# Edits to a minibinder against CueR

The target was the HTH-type transcriptional regulator CueR from Gammaproteobacteria.

Target sequence: MIKNNSIENKMNINEIAKQTNLTAKSIRFYEKKGLITSPQRAANGYRQYGQQHINELNLIHQARLVGFSLPECKELIELYNNPHRRSADVKAKTLARIEAINEQIEKLQQMKNQLLDLANQCPGDGSEHCPIIEGLTCPKCAAN

Starting binder sequence: MPEFIEETIDQARWFIREGRESGEPITIAELLDFVEDEAIENDGTGEELAYLFAQARRIYRRA

Co-folded model of the target and the binder:
Amino acid sequence: MIKNNSIENKMNINEIAKQTNLTAKSIRFYEKKGLITSPQRAANGYRQYGQQHINELNLIHQARLVGFSLPECKELIELYNNPHRRSADVKAKTLARIEAINEQIEKLQQMKNQLLDLANQCPGDGSEHCPIIEGLTCPKCAAN
Amino acid sequence: MPEFIEETIDQARWFIREGRESGEPITIAELLDFVEDEAIENDGTGEELAYLFAQARRIYRRA
Repeated sequence: MIKNNSIENKMNINEIAKQTNLTAKSIRFYEKKGLITSPQRAANGYRQYGQQHINELNLIHQARLVGFSLPECKELIELYNNPHRRSADVKAKTLARIEAINEQIEKLQQMKNQLLDLANQCPGDGSEHCPIIEGLTCPKCAAN
Repeated sequence: MPEFIEETIDQARWFIREGRESGEPITIAELLDFVEDEAIENDGTGEELAYLFAQARRIYRRA
């Protein structure tokens, strides 16, 4: 977006929320948790947001989409704002998150396979016996 | 009761839930700071601020 106010490129909370695809509630929460630079106040008391806030909010939004927790987002924001940051530090955090994702995939695949096994045992009729419920409530009873 | 009071209380509840679910729990100090900012921005009276502090503390203890 090109604006004729590069000297005063300030936005209110509704404008930055639209630009970053976040809600005003989320942005105010991130401010209170120290995840973004505190906005300056205009003479009328309203929060003024600028390009730095856009960059920080976009980073948080994208990191959350790929599964970073907010504490992990805080670490990424600190690296983003550190002019002496090293690409090795960012790479290490990214690789750690990839490994966590792989572990979640393995757990989800185990759960899927357990549910498939239980479903294959269920007659799917009107009987009162349901191996799916029994297997989920009593893991030792499950036919794995 | 002015609309900003109900809105502030609703946002305070949301902050508690969001912090718990996202791994960055809001502290009581942060929550009280938030409701104070809202009262100032809406030209709230001292009585309205005291009410907001009491409500924030109550919902925080119940969370």

All structures and binding effects described here were computed, not measured, and may be in error.

## Trial 1: W14H

The starting binder served as the first working design. Its W14, in helix 1, lay against target K25, S26 and F29 and was changed to histidine. According to the structural model, W14H greatly decreased binding. The variant could not be placed reliably on the target, and the edit was dropped. The smaller, more polar imidazole probably could not cover the surface that the indole had buried.

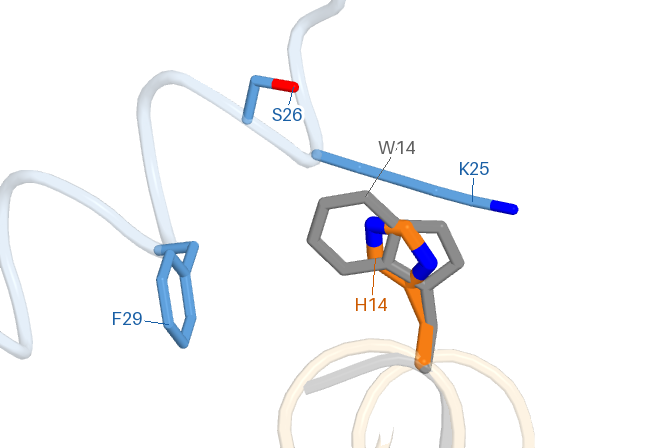
W14H laid onto the earlier design's pose, with the old side chain in gray, the new one in orange and target K25, S26 and F29 in blue. These views use one predicted model apiece and draw its polar contacts as dashes; a bond that most other predictions lack is treated as absent in the text.

## Trial 2: S22A

Binder S22, in helix 1, touched target L70 and shared a backbone-to-backbone hydrogen bond with it. With S22A in the binder, affinity was predicted to fall. No dependable bound arrangement emerged, and serine was retained. Alanine can make the same backbone bond, so the contacts did not explain the loss.

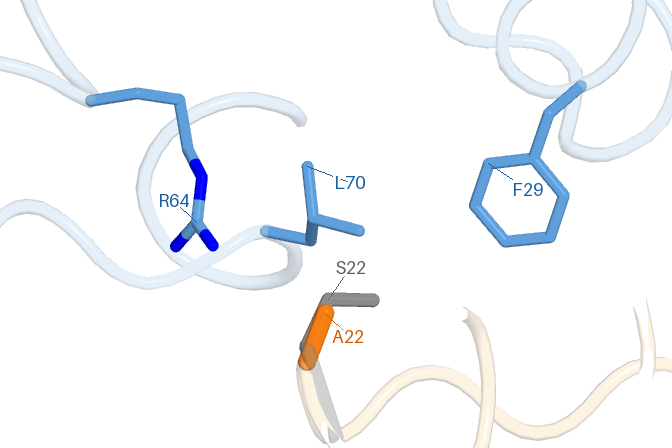
S22A with target F29, R64 and L70.

## Trial 3: G23L

Binder G23, in the loop after helix 1, only grazed target P71. Carrying G23L, the binder was predicted to bind far worse than the working design. Its position on the target became uncertain, and glycine stayed. Glycine allows backbone angles that other residues disfavor, so leucine may have strained the turn or crowded the nearby target surface.

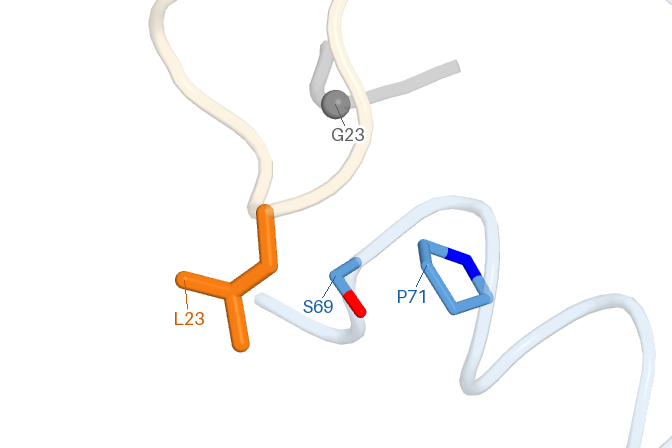
G23L beside target S69 and P71.

## Trial 4: E24D and I40R

This trial combined E24D in the loop with I40R in helix 2. Binder E24 had rested against target K33, L70 and P71 and formed a salt bridge with K33, whereas I40 had no lasting target contact. The prediction was that this variant may well bind more tightly than the working design, and both edits were carried forward.

D24 kept the interactions with target K33 and L70, left P71 and added a salt bridge to K74. R40 made no steady contact. The shorter acid plausibly sat better between the target lysines, although the gain could not be assigned to either edit alone.

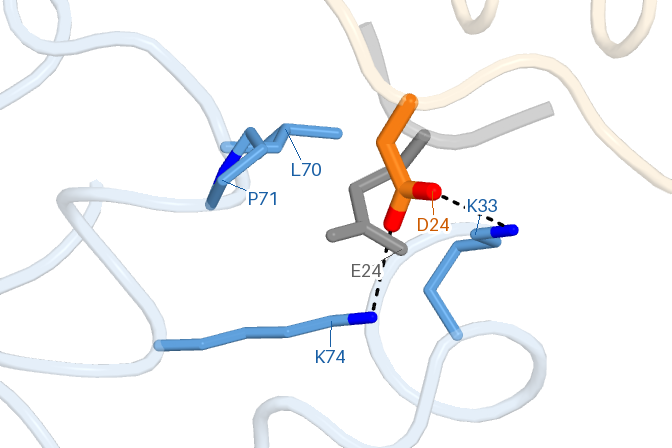
E24D among target K33, L70, P71 and K74.

## Trial 5: W14F and E30R

Binder W14 covered target K25, S26 and F29, while E30, in helix 2, lay along target K33 and paired with its charge. Given W14F and E30R, the model expected greatly diminished binding. It gave no trustworthy placement, and neither edit was kept. Phenylalanine offers less surface than tryptophan, and arginine would bring a positive charge near target K33. Either or both could have been responsible.

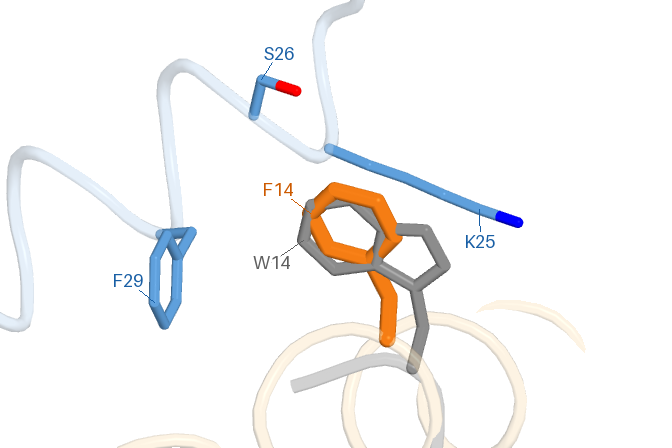
W14F with target K25, S26 and F29.

## Trial 6: D24Y and E38D

Binder D24 touched target K33 and L70 and formed salt bridges with K33 and K74. Binder E38, in helix 2, was paired with target R28. According to the structural model, D24Y and E38D together left binding essentially unaffected, and the working design stood.

Y24 gave up the salt bridges but spread over target K33, L35, L70 and P71, while D38 still reached R28. Binder F34 gained contact with target R28, and binder S22 lost its backbone bond to target L70. Added nonpolar contact may have offset the lost polar interactions, but the effects of the edits were not separated.

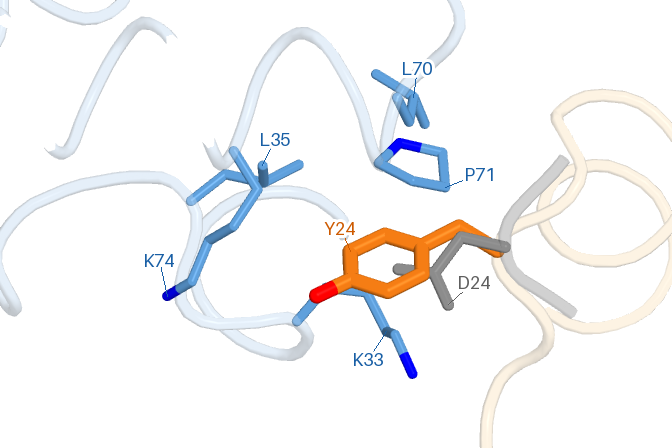
D24Y among target K33, L35, L70, P71 and K74.

## Trial 7: E30Q

Binder E30, which leaned on target K33 and formed a salt bridge with it, was changed to glutamine. With E30Q in the binder, affinity was predicted to rise, and the edit joined the working design.

Q30 stayed against target K33 and made hydrogen bonds to that residue and to the backbone of target K32. Binder D24 also gained a backbone hydrogen bond to target K33. Unlike a carboxylate, an amide can donate hydrogen bonds, and this network was probably worth more than the salt bridge it replaced.

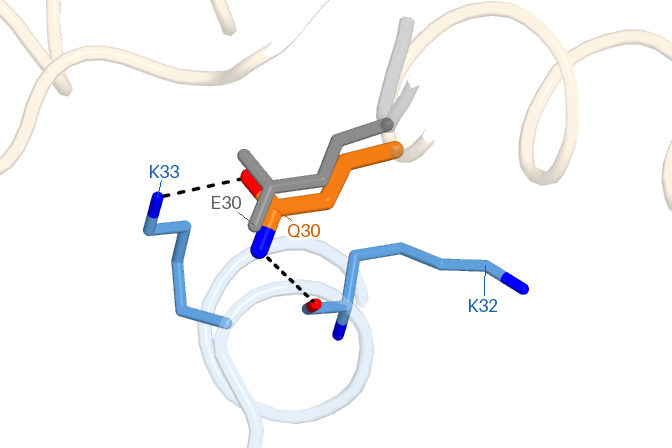
E30Q beside target K32 and K33.

## Trial 8: Q11D

In the working design, Q11 of helix 1 made only glancing contact with target K25 and R28. Carrying Q11D, the binder was computed to bind better, and the edit was adopted. D11 settled against target K25 and formed a salt bridge with R28, while binder D33 gained close contact with target K32. A negative charge likely suited this basic patch better than the neutral amide had.

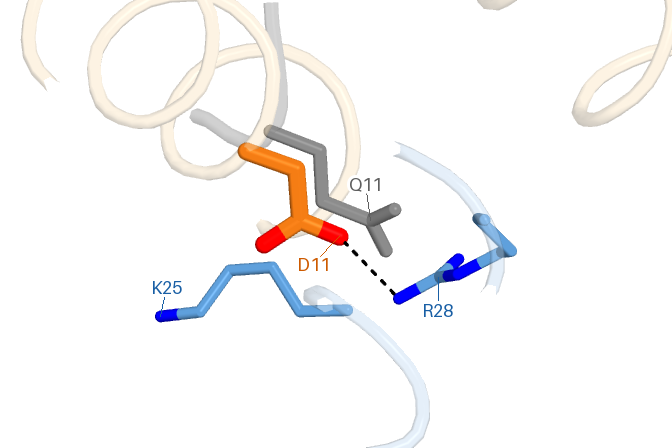
Q11D with target K25 and R28.

## Trial 9: I59L

Binder I59, in helix 3, had no persistent contact with the target. Taken alone, the I59L variant was predicted to bind about as tightly as the working design. L59 likewise stayed out of the interface, which probably explains why exchanging similar hydrophobic residues mattered little. Isoleucine was retained.

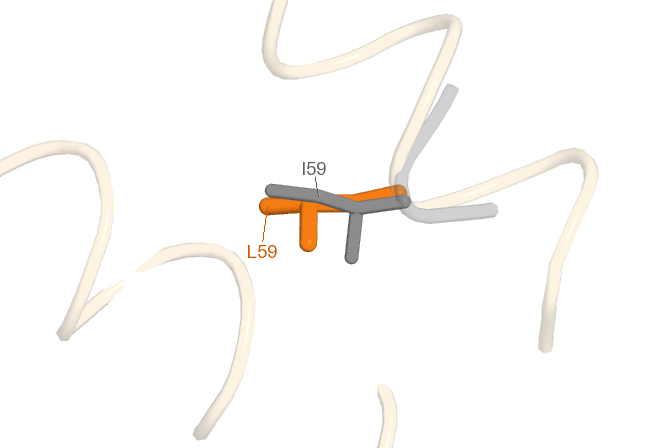
I59L, with no target residue near enough to be drawn.

## Trial 10: S22A

S22A was applied to a working design that now carried Q11D, E24D, E30Q and I40R. Binder S22 still touched target L70 and bonded to its backbone. Given S22A, the model expected essentially unaltered binding, and the edit was not taken up.

A22 preserved the interactions with target L70, while target R28 switched its salt bridge from binder D11 to binder E41. The hydroxyl appeared dispensable here, in contrast to trial 2. The intervening edits may have made the interface more tolerant of its removal.

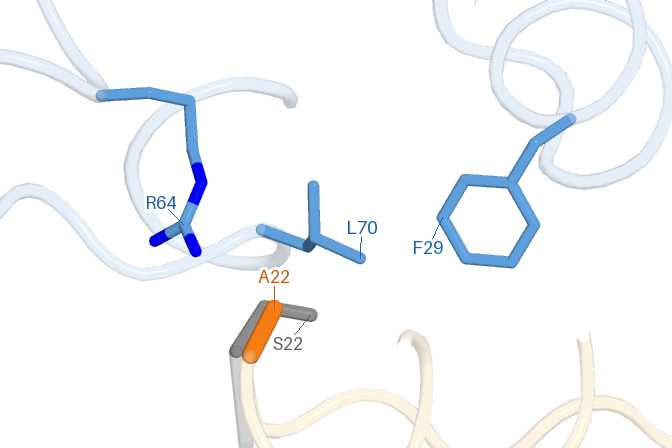
S22A near target F29, R64 and L70.

## Trial 11: D33S

Binder D33, in helix 2, lay against target K32 and paired with its charge. According to the structural model, D33S left binding about the same, so aspartate stayed. S33 remained against target K32 and replaced the salt bridge with a hydrogen bond. A small polar group seemed sufficient, perhaps because binder D37 also offered that lysine a negative charge.

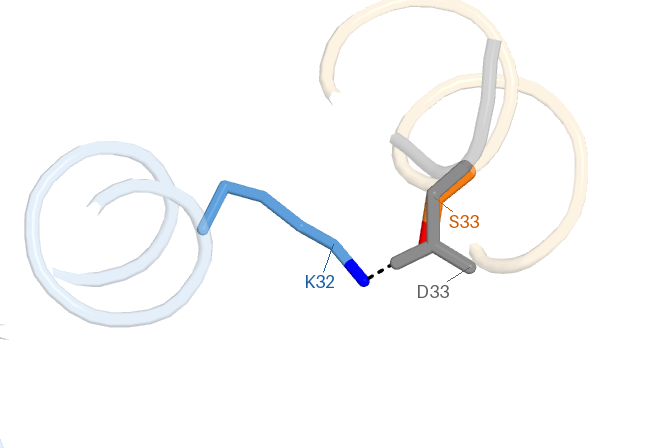
D33S beside target K32.

## Trial 12: W14V

Valine replaced binder W14, whose ring system spanned target K25, S26 and F29. With W14V in the binder, predicted affinity fell sharply. The model could not settle on a bound arrangement, and the edit was discarded. Like the histidine result, this suggested a need for the broad, flat indole, which a small hydrophobic side chain could not meet.

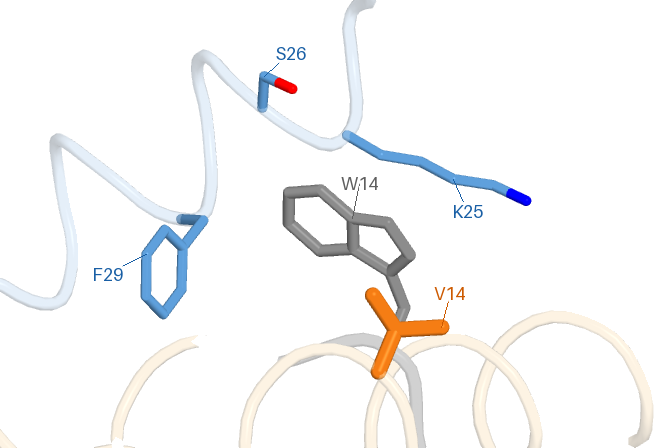
W14V with target K25, S26 and F29.

## Trial 13: D24Q

Binder D24 contacted target K33 and L70, with salt bridges to K33 and K74 and a backbone hydrogen bond to K33. Carrying D24Q, the binder was predicted to bind far worse than the working design. No reliable complex was obtained, and aspartate was kept. Glutamine probably sacrificed the attraction to the target lysines without supplying anything to compensate.

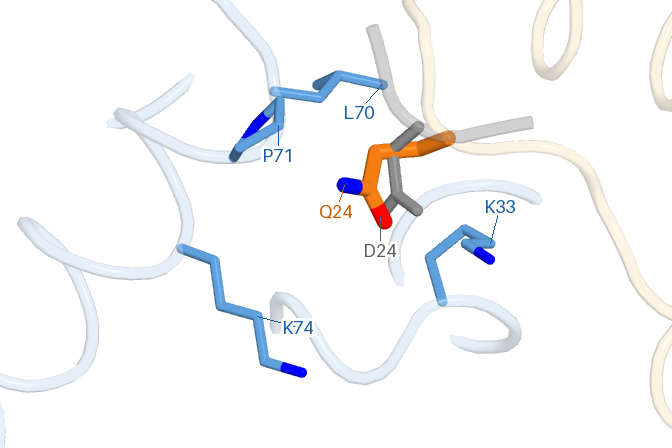
D24Q among target K33, L70, P71 and K74.

## Trial 14: D24Y

Binder D24, which touched target L70 and bridged K33 and K74, was changed to tyrosine, this time without E38D. Taken alone, the D24Y variant was expected to bind much less tightly than the working design, and it was set aside.

Y24 touched target K33, L35, L70, P71 and K74 but lacked the salt bridges and the backbone hydrogen bond. Binder D11 shifted its salt bridge from target R28 to K25, binder F15 reached target K25, and binder E41 paired with target R28. Wider contact apparently did not replace the polar network in this setting. Trial 6 had included E38D and preceded E30Q and Q11D, and any of those differences could account for the contrast.

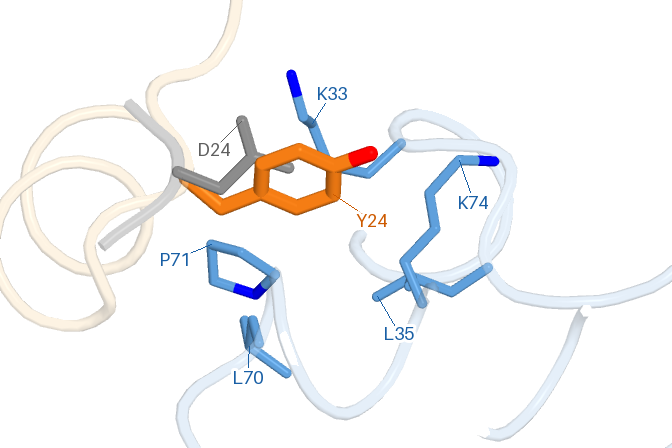
D24Y with target K33, L35, L70, P71 and K74.

## Trial 15: F15R

Binder F15, in helix 1, rested on target R28 and F29. Given F15R, the model expected severely diminished binding. The variant had no well-defined position on the target and was not kept. Arginine likely removed the aromatic contact with target F29 while placing a like charge beside R28.

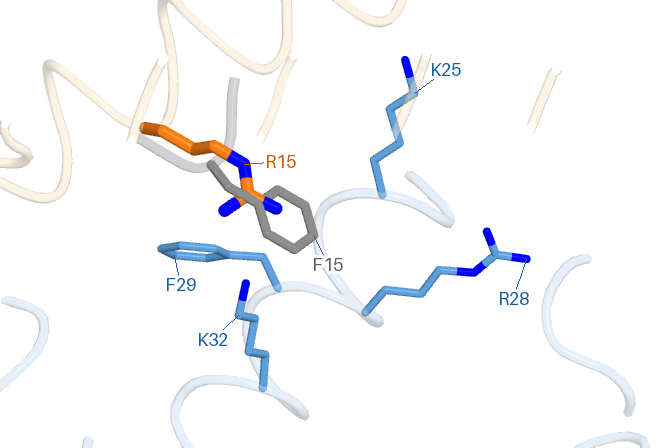
F15R near target K25, R28, F29 and K32.

## Trial 16: S22Y

Tyrosine replaced binder S22, which sat against target L70 and was hydrogen-bonded to it through the backbone. According to the structural model, S22Y strongly decreased binding, and serine remained. Y22 kept those interactions and also reached target R64, so the contacts alone did not explain the loss. The ring may have been too bulky for a site where the backbones approached so closely.

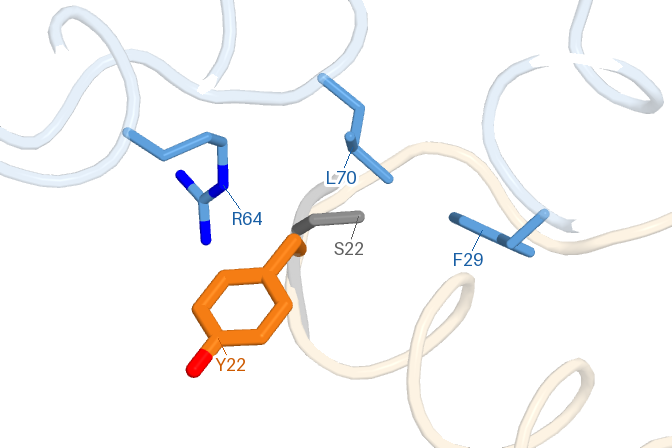
S22Y with target F29, R64 and L70.

## Trial 17: F15M and S22L

Binder F15 lay against target R28 and F29, and binder S22 touched and hydrogen-bonded to target L70. Carrying F15M and S22L, the binder was modelled as binding worse than the working design, and neither edit was adopted.

M15 touched the same target residues as F15, and L22 held on to target L70 while extending to R64. Binder E18 lost its salt bridge to target R64, although binder E41 gained contact with target Y46. Leucine may have disturbed that salt bridge, or methionine may have fitted less well than a ring. The trial did not distinguish these possibilities.

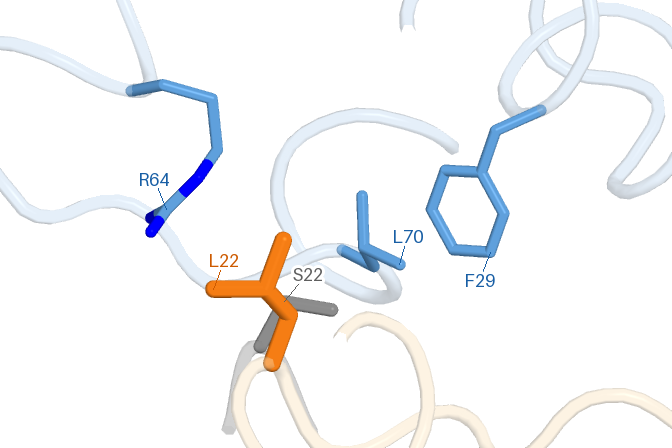
S22L beside target F29, R64 and L70.

## Trial 18: F15L and Q30E

Binder F15 contacted target R28 and F29, while binder Q30 lay along target K33 and made hydrogen bonds to it and to the K32 backbone. Carrying F15L and Q30E, the binder was predicted to bind far worse than the working design, which was left unchanged.

L15 touched only target F29, and E30 returned to a salt bridge with target K33 in place of the hydrogen bonds. Binder D11 and D37 lost their salt bridges to target R28 and R41, respectively, and binder F34 lost contact with target K32. Reversing the edit of trial 7 probably contributed, and the smaller leucine may have loosened the interface further.

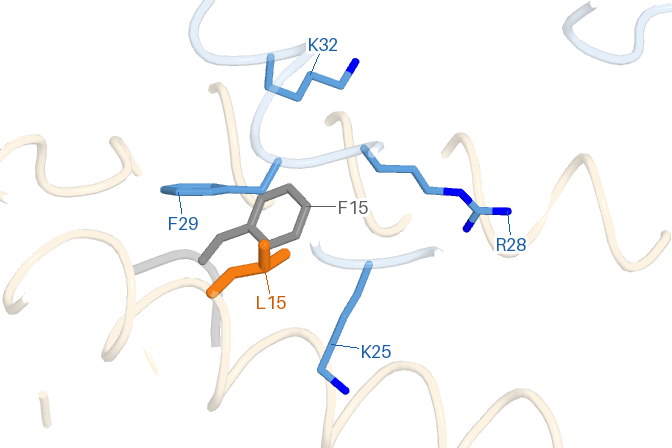
F15L near target K25, R28, F29 and K32.

## The design carrying Q11D, E24D, E30Q and I40R

The best design overall was the one reached in trial 8. It was predicted to bind far better than the starting binder, and its interface was modelled with confidence.

Final binder sequence: MPEFIEETIDDARWFIREGRESGDPITIAQLLDFVEDEARENDGTGEELAYLFAQARRIYRRA

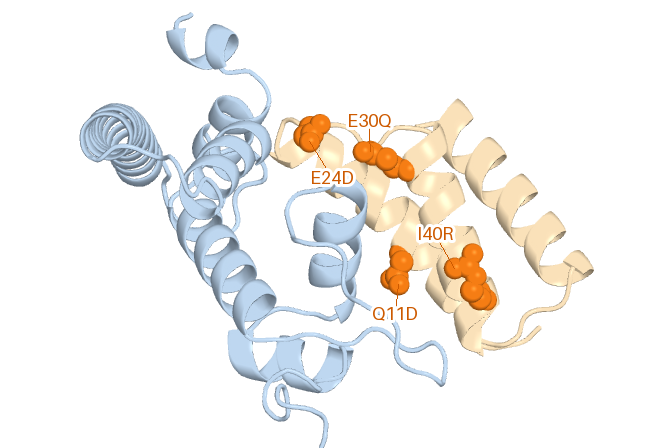
The whole final complex, with the target in pale blue, the binder in pale orange and the side chains that differ from the start as orange spheres.

The predictions favored an aromatic center surrounded by acidic and polar groups. Binder W14 and F15 covered target F29 and its neighbors, and every variant that replaced either fared worse, although W14F, F15M and F15L were tested only alongside other edits. Around this center, binder D11 and E38 paired with target R28, E18 with target R64, and D37 and E41 with target R41 and R47. Of these acids, only D11 was tested in isolation.

Negative charge was not favored everywhere. Binder position 30 did better with an amide able to bond to the target backbone, and position 33 accepted either serine or aspartate. Around the loop, the model preferred a small residue at 22, glycine at 23 and aspartate at 24, bridging target K33 and K74. Binder R40 had no demonstrated benefit of its own and lay near the like charge of target R41, as binder D37 did near target E31.

The predictions argued against shrinking the aromatic residues, adding bulk at 22 or 23, placing a positive charge at 15 and possibly 30, or removing the acid at 24 from the final interface.